The target was the bacterial endoribonuclease YoeB.

Target sequence: MGYKLKFSKYALKDAKRLEECGLDKKAKEILKILKENPYQNPPPYEKLKGNLRGKLSRRINIQHRIIYEVLDEEKIVKIYRMWTHYK

Starting nanobody, numbered sequentially along the chain: QVQLVESGGGLVQAGGSLRLSCAASGSNLSEYFFGWYRQAPGKQREVVATSFIFSSTSYADSVKGRFTISRDNDKNTVDLQMNNLKPEDTADYYCRAEDILIDPDDKVYWGQGTQVTVSS

Every structure and every change in binding described here was computed, and none was measured.

## Candidate 1

With S30V and I53V, the nanobody was predicted to bind far more loosely. Its S30 had made no steady contact, while I53, in CDR2, had rested against target F7 and A15. The variant could not be placed with confidence. Valine's shorter reach at 53 may have mattered, but the mutations were not separated, and both were dropped.

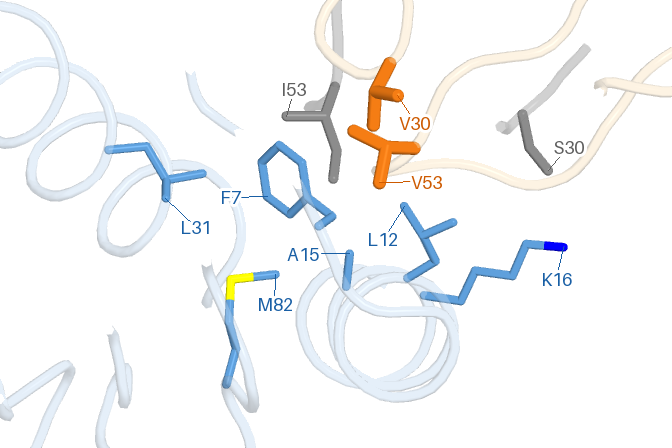
I53V and S30V near target F7, L12 and A15, with old side chains gray, new ones orange and target residues blue. Here and below, any dashes link polar atoms that lie close in one sampled model; some don't hold up in repeat predictions, and the text doesn't count them.

## Candidate 2

Taken together, S30V, E31Y and S56I appeared to favor binding in the model. In CDR1, V30 grazed target L12, and Y31 lay against target K9 and L12, where glutamate had reached only L12. In CDR2, I56 turned a glancing contact with target K28 into packing. Rings and branched side chains can cover a lysine's hydrocarbon stem, which plausibly helped. This became the parent, and its V30 pointed suspicion for the previous loss toward I53V.

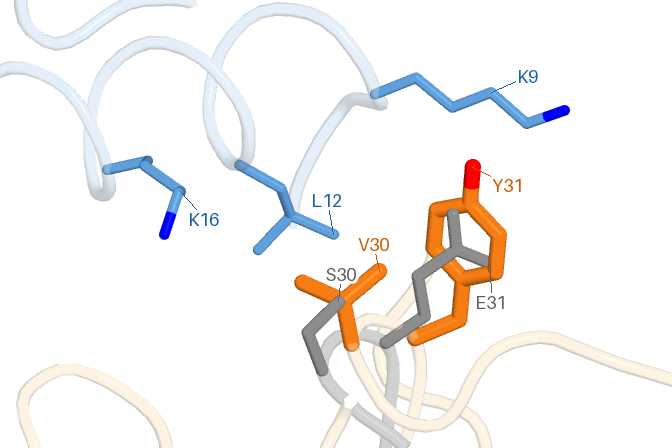
E31Y and S30V beside target K9, L12 and K16.

## Candidate 3

Once Y31E and I102R were introduced, predicted binding weakened sharply, and no reliable pose emerged. Y31E removed the ring from target K9 and L12. The binder's I102, in CDR3, had paired its backbone with target F7 and nestled against K6, F7, S8, K78 and Y80. Arginine probably sat poorly among those lysines. The parent stayed.

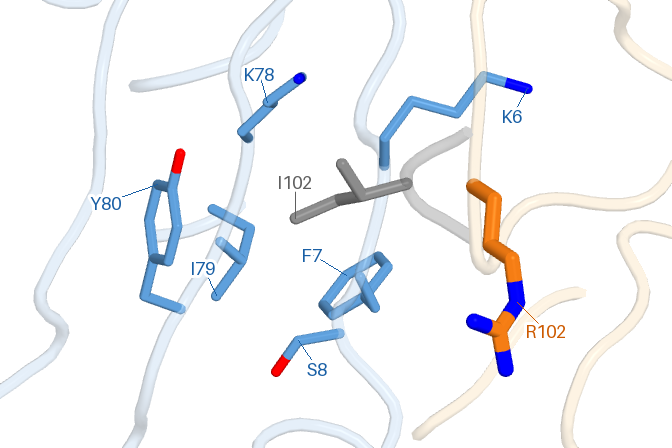
I102R beside target K6, F7, K78 and Y80.

## Candidate 4

Against the parent, the F54W, S55H, L101M variant lost on predicted affinity. The binder's F54 had filled a site among the target's helices, lined by A15, L18, E19, D24, A27, K28, L31 and M82. Tryptophan hydrogen-bonded to the backbone of target A15 but lost L18. Binder H55 gained a hydrogen bond to target E19, and M101 extended from target K9 to S8 and L12. Meanwhile, binder Y31 left target K9 and I53 left target L31, so the new contacts may have come at the expense of overall fit.

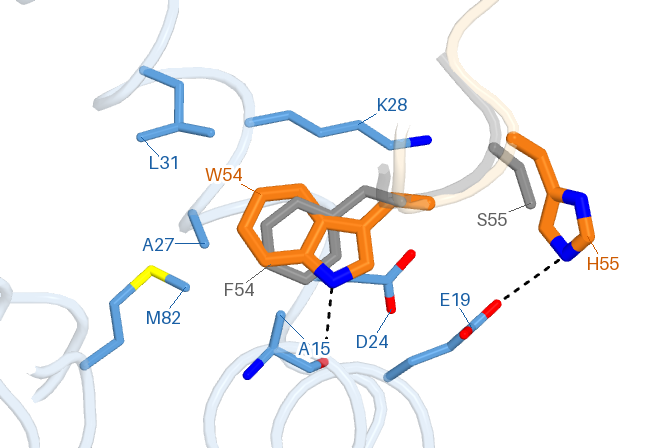
F54W and S55H among target A15, E19, K28 and L31.

## Candidate 5

For F54Y with I102R, the prediction was much looser binding, without a trustworthy pose. Tyrosine added a hydroxyl to the ring enclosed by the target's helices, where it may have lacked room or a partner. But arginine had again replaced the well-packed I102, so tyrosine's share could not be judged.

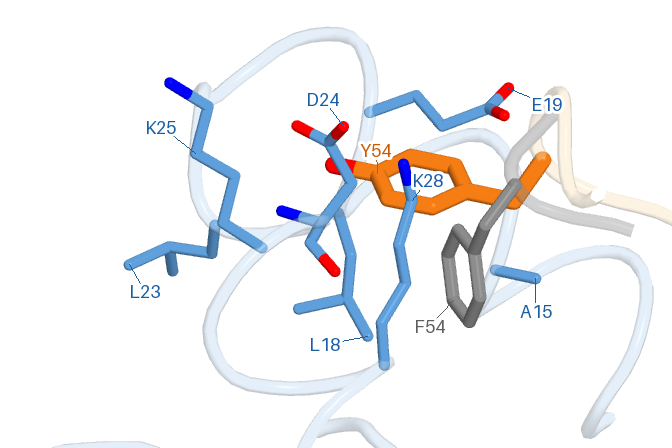
F54Y, laid onto the parent's pose, near target A15, L18, E19 and D24.

## Candidate 6

As a pair, V30Y and F54E appeared to disfavor binding strongly, and the model found no dependable placement. Binder V30 had only brushed target L12. F54E exchanged a deeply engaged ring for a carboxylate, at a site combining hydrophobic walls with the target's acidic E19 and D24. That seemed the likelier cause.

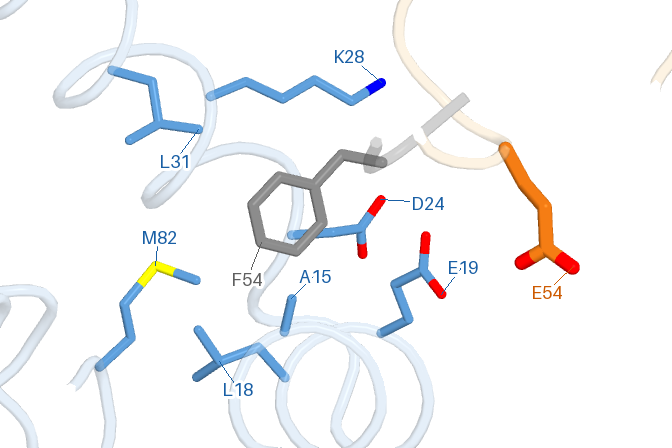
F54E, laid onto the parent's pose, near target L18, E19, D24 and L31.

## Candidate 7

When I53Y, I56W and I102V went in, computed binding fell steeply. The binder's I53 had touched target F7 and L31, I56 had covered target K28, and I102 had lain along the target's strand. Crowding in CDR2 or thinner packing in CDR3 could have been responsible, but there was no credible pose to inspect.

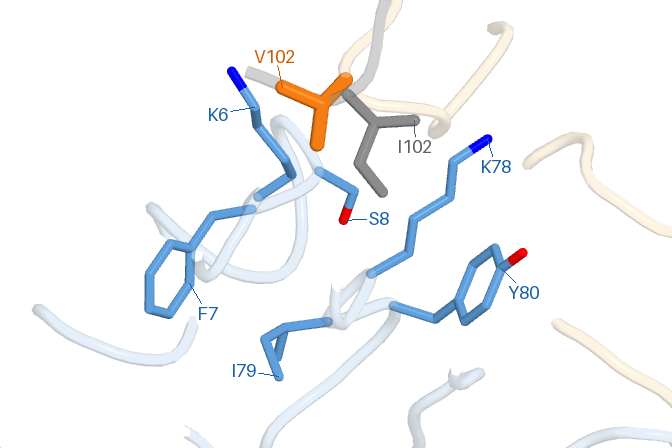
I102V beside target K6, F7, K78 and Y80.

## Candidate 8

The N28P, D105P variant beat the parent on predicted affinity. Neither binder position, in CDR1 and CDR3 respectively, held a steady target contact before or after, so contacts did not explain the gain. Proline restricts the backbone and might have steadied a loop in its bound shape. Both mutations were carried forward.

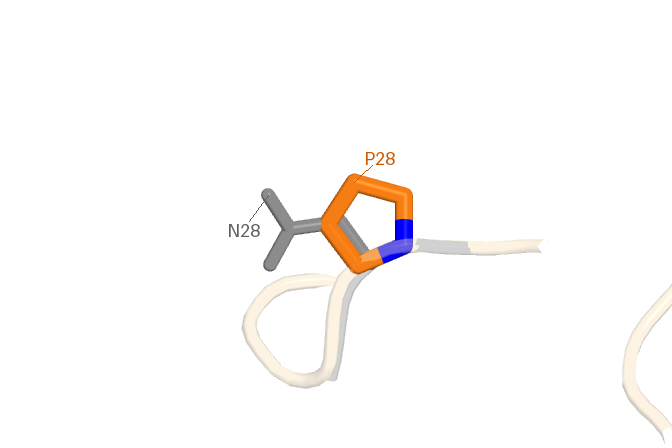
N28P, with no target residue close enough to be drawn.

## Candidate 9

With E98R and L101D in CDR3, the binder was expected to hold the target far more loosely. Its E98 had formed a salt bridge with target K4, whereas arginine brought positive charge close to both K4 and K6. Binder D101 traded packing on target K9 for a salt bridge with it. That new pairing apparently could not offset the repulsion and the lost hydrophobic cover.

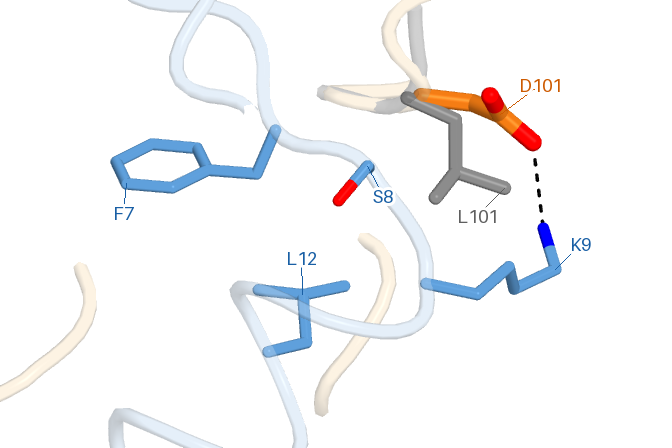
L101D near target S8, K9 and L12.

## Candidate 10

Together, Y31F and F54L appeared to disfavor binding in the prediction. Binder F31 kept tyrosine's contacts with target K9 and L12. L54 still touched target A15, E19, A27 and K28 but no longer reached L18, D24, L31 or M82. Although binder S55 gained hydrogen bonds to target E19, leucine seemed to underfill the site.

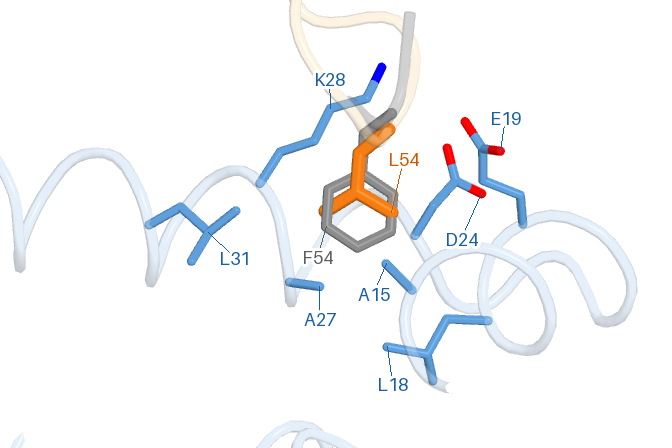
F54L among target A15, L18, K28 and L31.

## Candidate 11

Introducing F52Y and I102F weakened predicted binding. Binder Y52 moved off target F7 toward L5 and K35, hydrogen-bonding to the L5 backbone. F102 kept isoleucine's partners and its backbone pairing. Elsewhere, binder E98 gained a salt bridge to target K6, while D106 lost one to target K4 and Y31 lost target K9. Leaving F7 may have been costly, though the mixed contacts gave no clear answer.

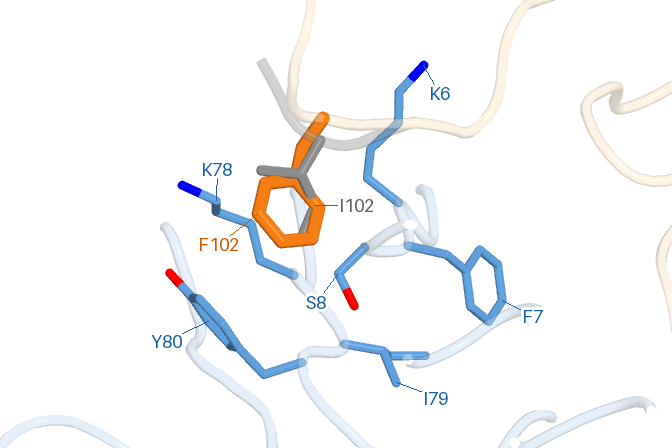
I102F beside target K6, F7, K78 and Y80.

## Candidate 12

Against the parent, the P28S, Y31F, I53V variant lost heavily on computed affinity. Binder position 28 remained off the target, and F31 kept target L12 but lost K9. Where I53 had sat firmly against target F7 and L31, valine only skimmed them and L12. This echoed the first candidate and suggested that position 53 needed isoleucine's reach, although removing the proline could also have contributed.

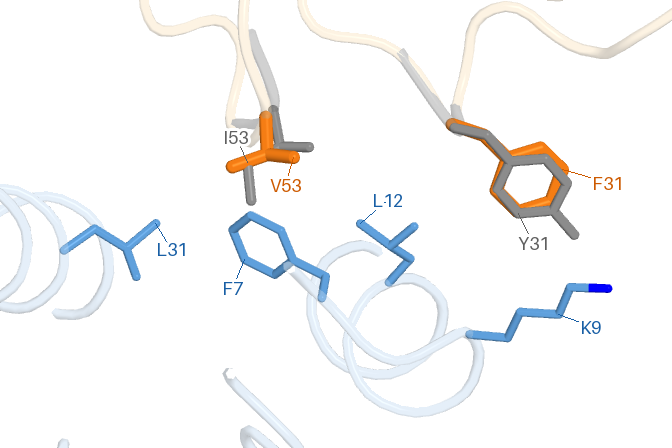
I53V and Y31F near target F7, K9, L12 and L31.

## Candidate 13

For F54W, L101F and D103N, the model predicted far looser binding. This time W54 kept all of phenylalanine's packing partners and hydrogen-bonded to the backbone of target A15, while F101 added target L12 to K9. However, neutral N103 lost aspartate's salt bridge to target K78, and binder I53 again left target L31. That loss accompanied both tryptophan variants at 54, hinting that the larger ring displaced its neighbor.

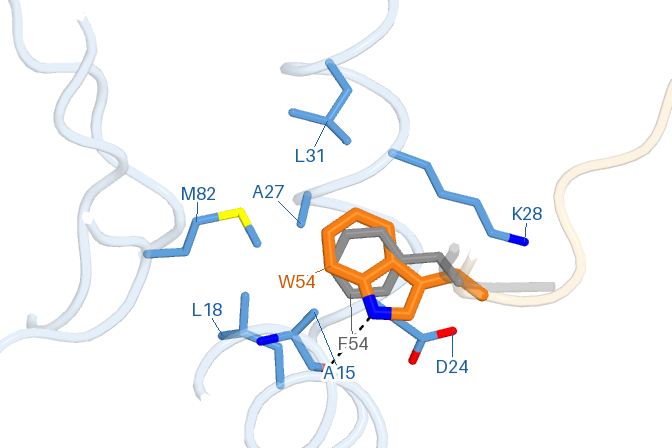
F54W among target A15, L18, L31 and M82.

## Candidate 14

In combination, F52A, D99N and I102T appeared to disfavor binding greatly in the model. Binder A52 lost hold of target F7, while N99 preserved the backbone hydrogen bond to target K6. T102 stayed paired with the F7 backbone but gave up target S8 and Y80. Backbone bonds apparently could not make up for the missing hydrophobic bulk.

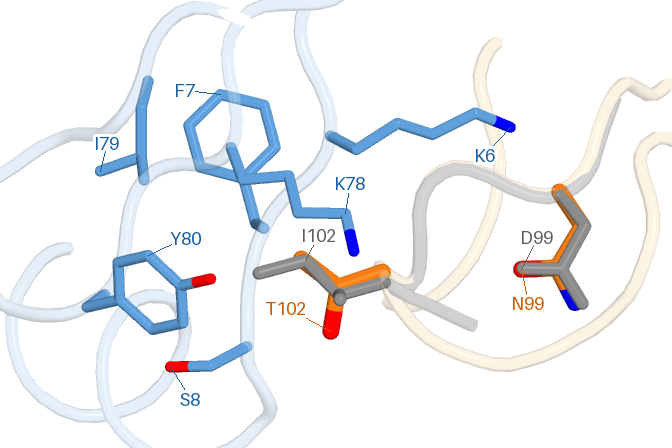
I102T and D99N near target K6, F7, S8 and Y80.

## Candidate 15

With F34M, F52L and P104E introduced, predicted binding improved. Binder position 34 made no steady contact either way. L52 stayed on target F7, which tyrosine and alanine had not done, and E104 made a backbone hydrogen bond to target K6 that proline had lacked. Binder I53 also reached target L12, I56 reached target L31, and S55 formed a backbone hydrogen bond to target K28. Backbone bonds from binder F54 to target E19 and from D99 to target K6 were lost. CDR2 may have settled more snugly, but no mutation could be credited alone. This became the parent.

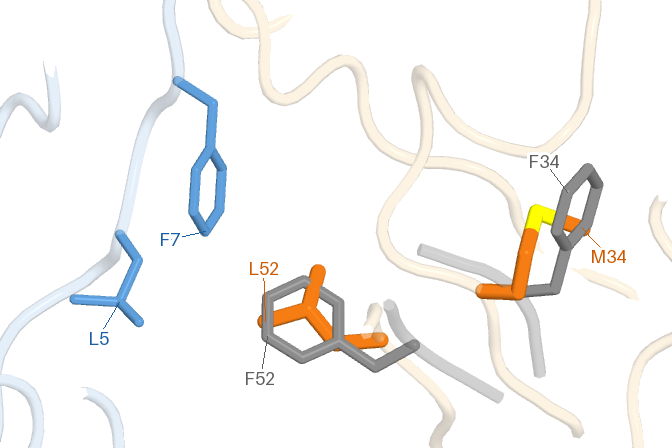
F52L and F34M, shown with target L5 and F7.

## Candidate 16

The E98D, L101A, I102V variant fell far behind the parent on predicted affinity. Each mutation shortened a CDR3 side chain. D98 lost the salt bridge to target K4, A101 lost target K9, and V102 lost target Y80. The backbone bonds at 101 and 102 survived, again suggesting that side-chain reach mattered.

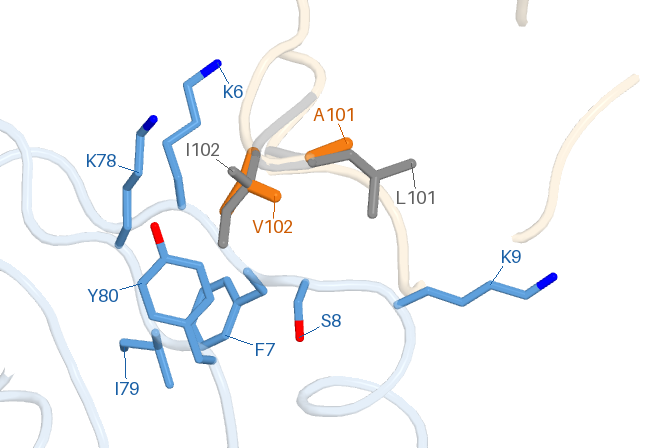
I102V and L101A near target K6, F7, K9 and Y80.

## What YoeB wanted from a binder

The best design was candidate 15, carrying N28P, S30V, E31Y, F34M, F52L, S56I, P104E and D105P. It was predicted to bind far better than the starting nanobody, with a confidently modelled interface.

Final sequence: QVQLVESGGGLVQAGGSLRLSCAASGSPLVYYFMGWYRQAPGKQREVVATSLIFSITSYADSVKGRFTISRDNDKNTVDLQMNNLKPEDTADYYCRAEDILIDEPDKVYWGQGTQVTVSS

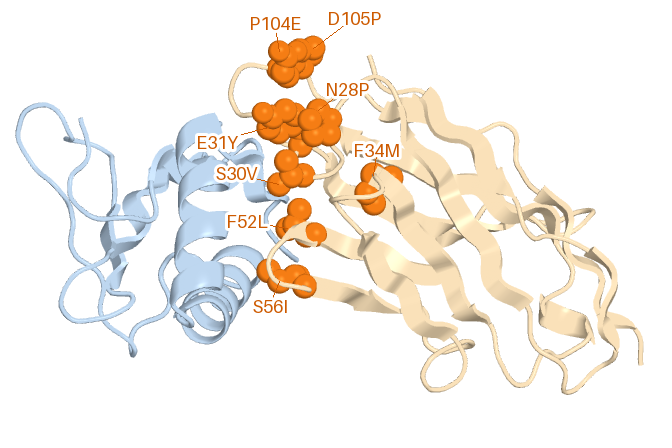
The final complex, with the target pale blue, the binder pale orange and side chains that differ from the start as orange spheres.

The predictions favored closely fitted hydrophobic side chains, though every comparison changed several residues at once. In CDR2, that meant phenylalanine at 54 among the target's helices, leucine at 52 on target F7, isoleucine at 53 against target F7, L12 and L31, and isoleucine at 56 over target K28 and L31. In CDR1, V30 and Y31 covered target L12, with the tyrosine also reaching K9.

In CDR3, they favored I100 and I102 paired with the backbone of target F7, with I102 also reaching target Y80 and L101 covering target K9. Acidic residues at 98 and 106 suited target K4 and K6. Prolines at 28 and 105 were favored as a pair, without steady contact with the target.

Every candidate that replaced the binder's I53, F54, E98, L101 or I102 fared worse. The predictions argued against shortening these side chains, enlarging the ring at 54 or making that position acidic, and bringing positive charge toward the target's lysines.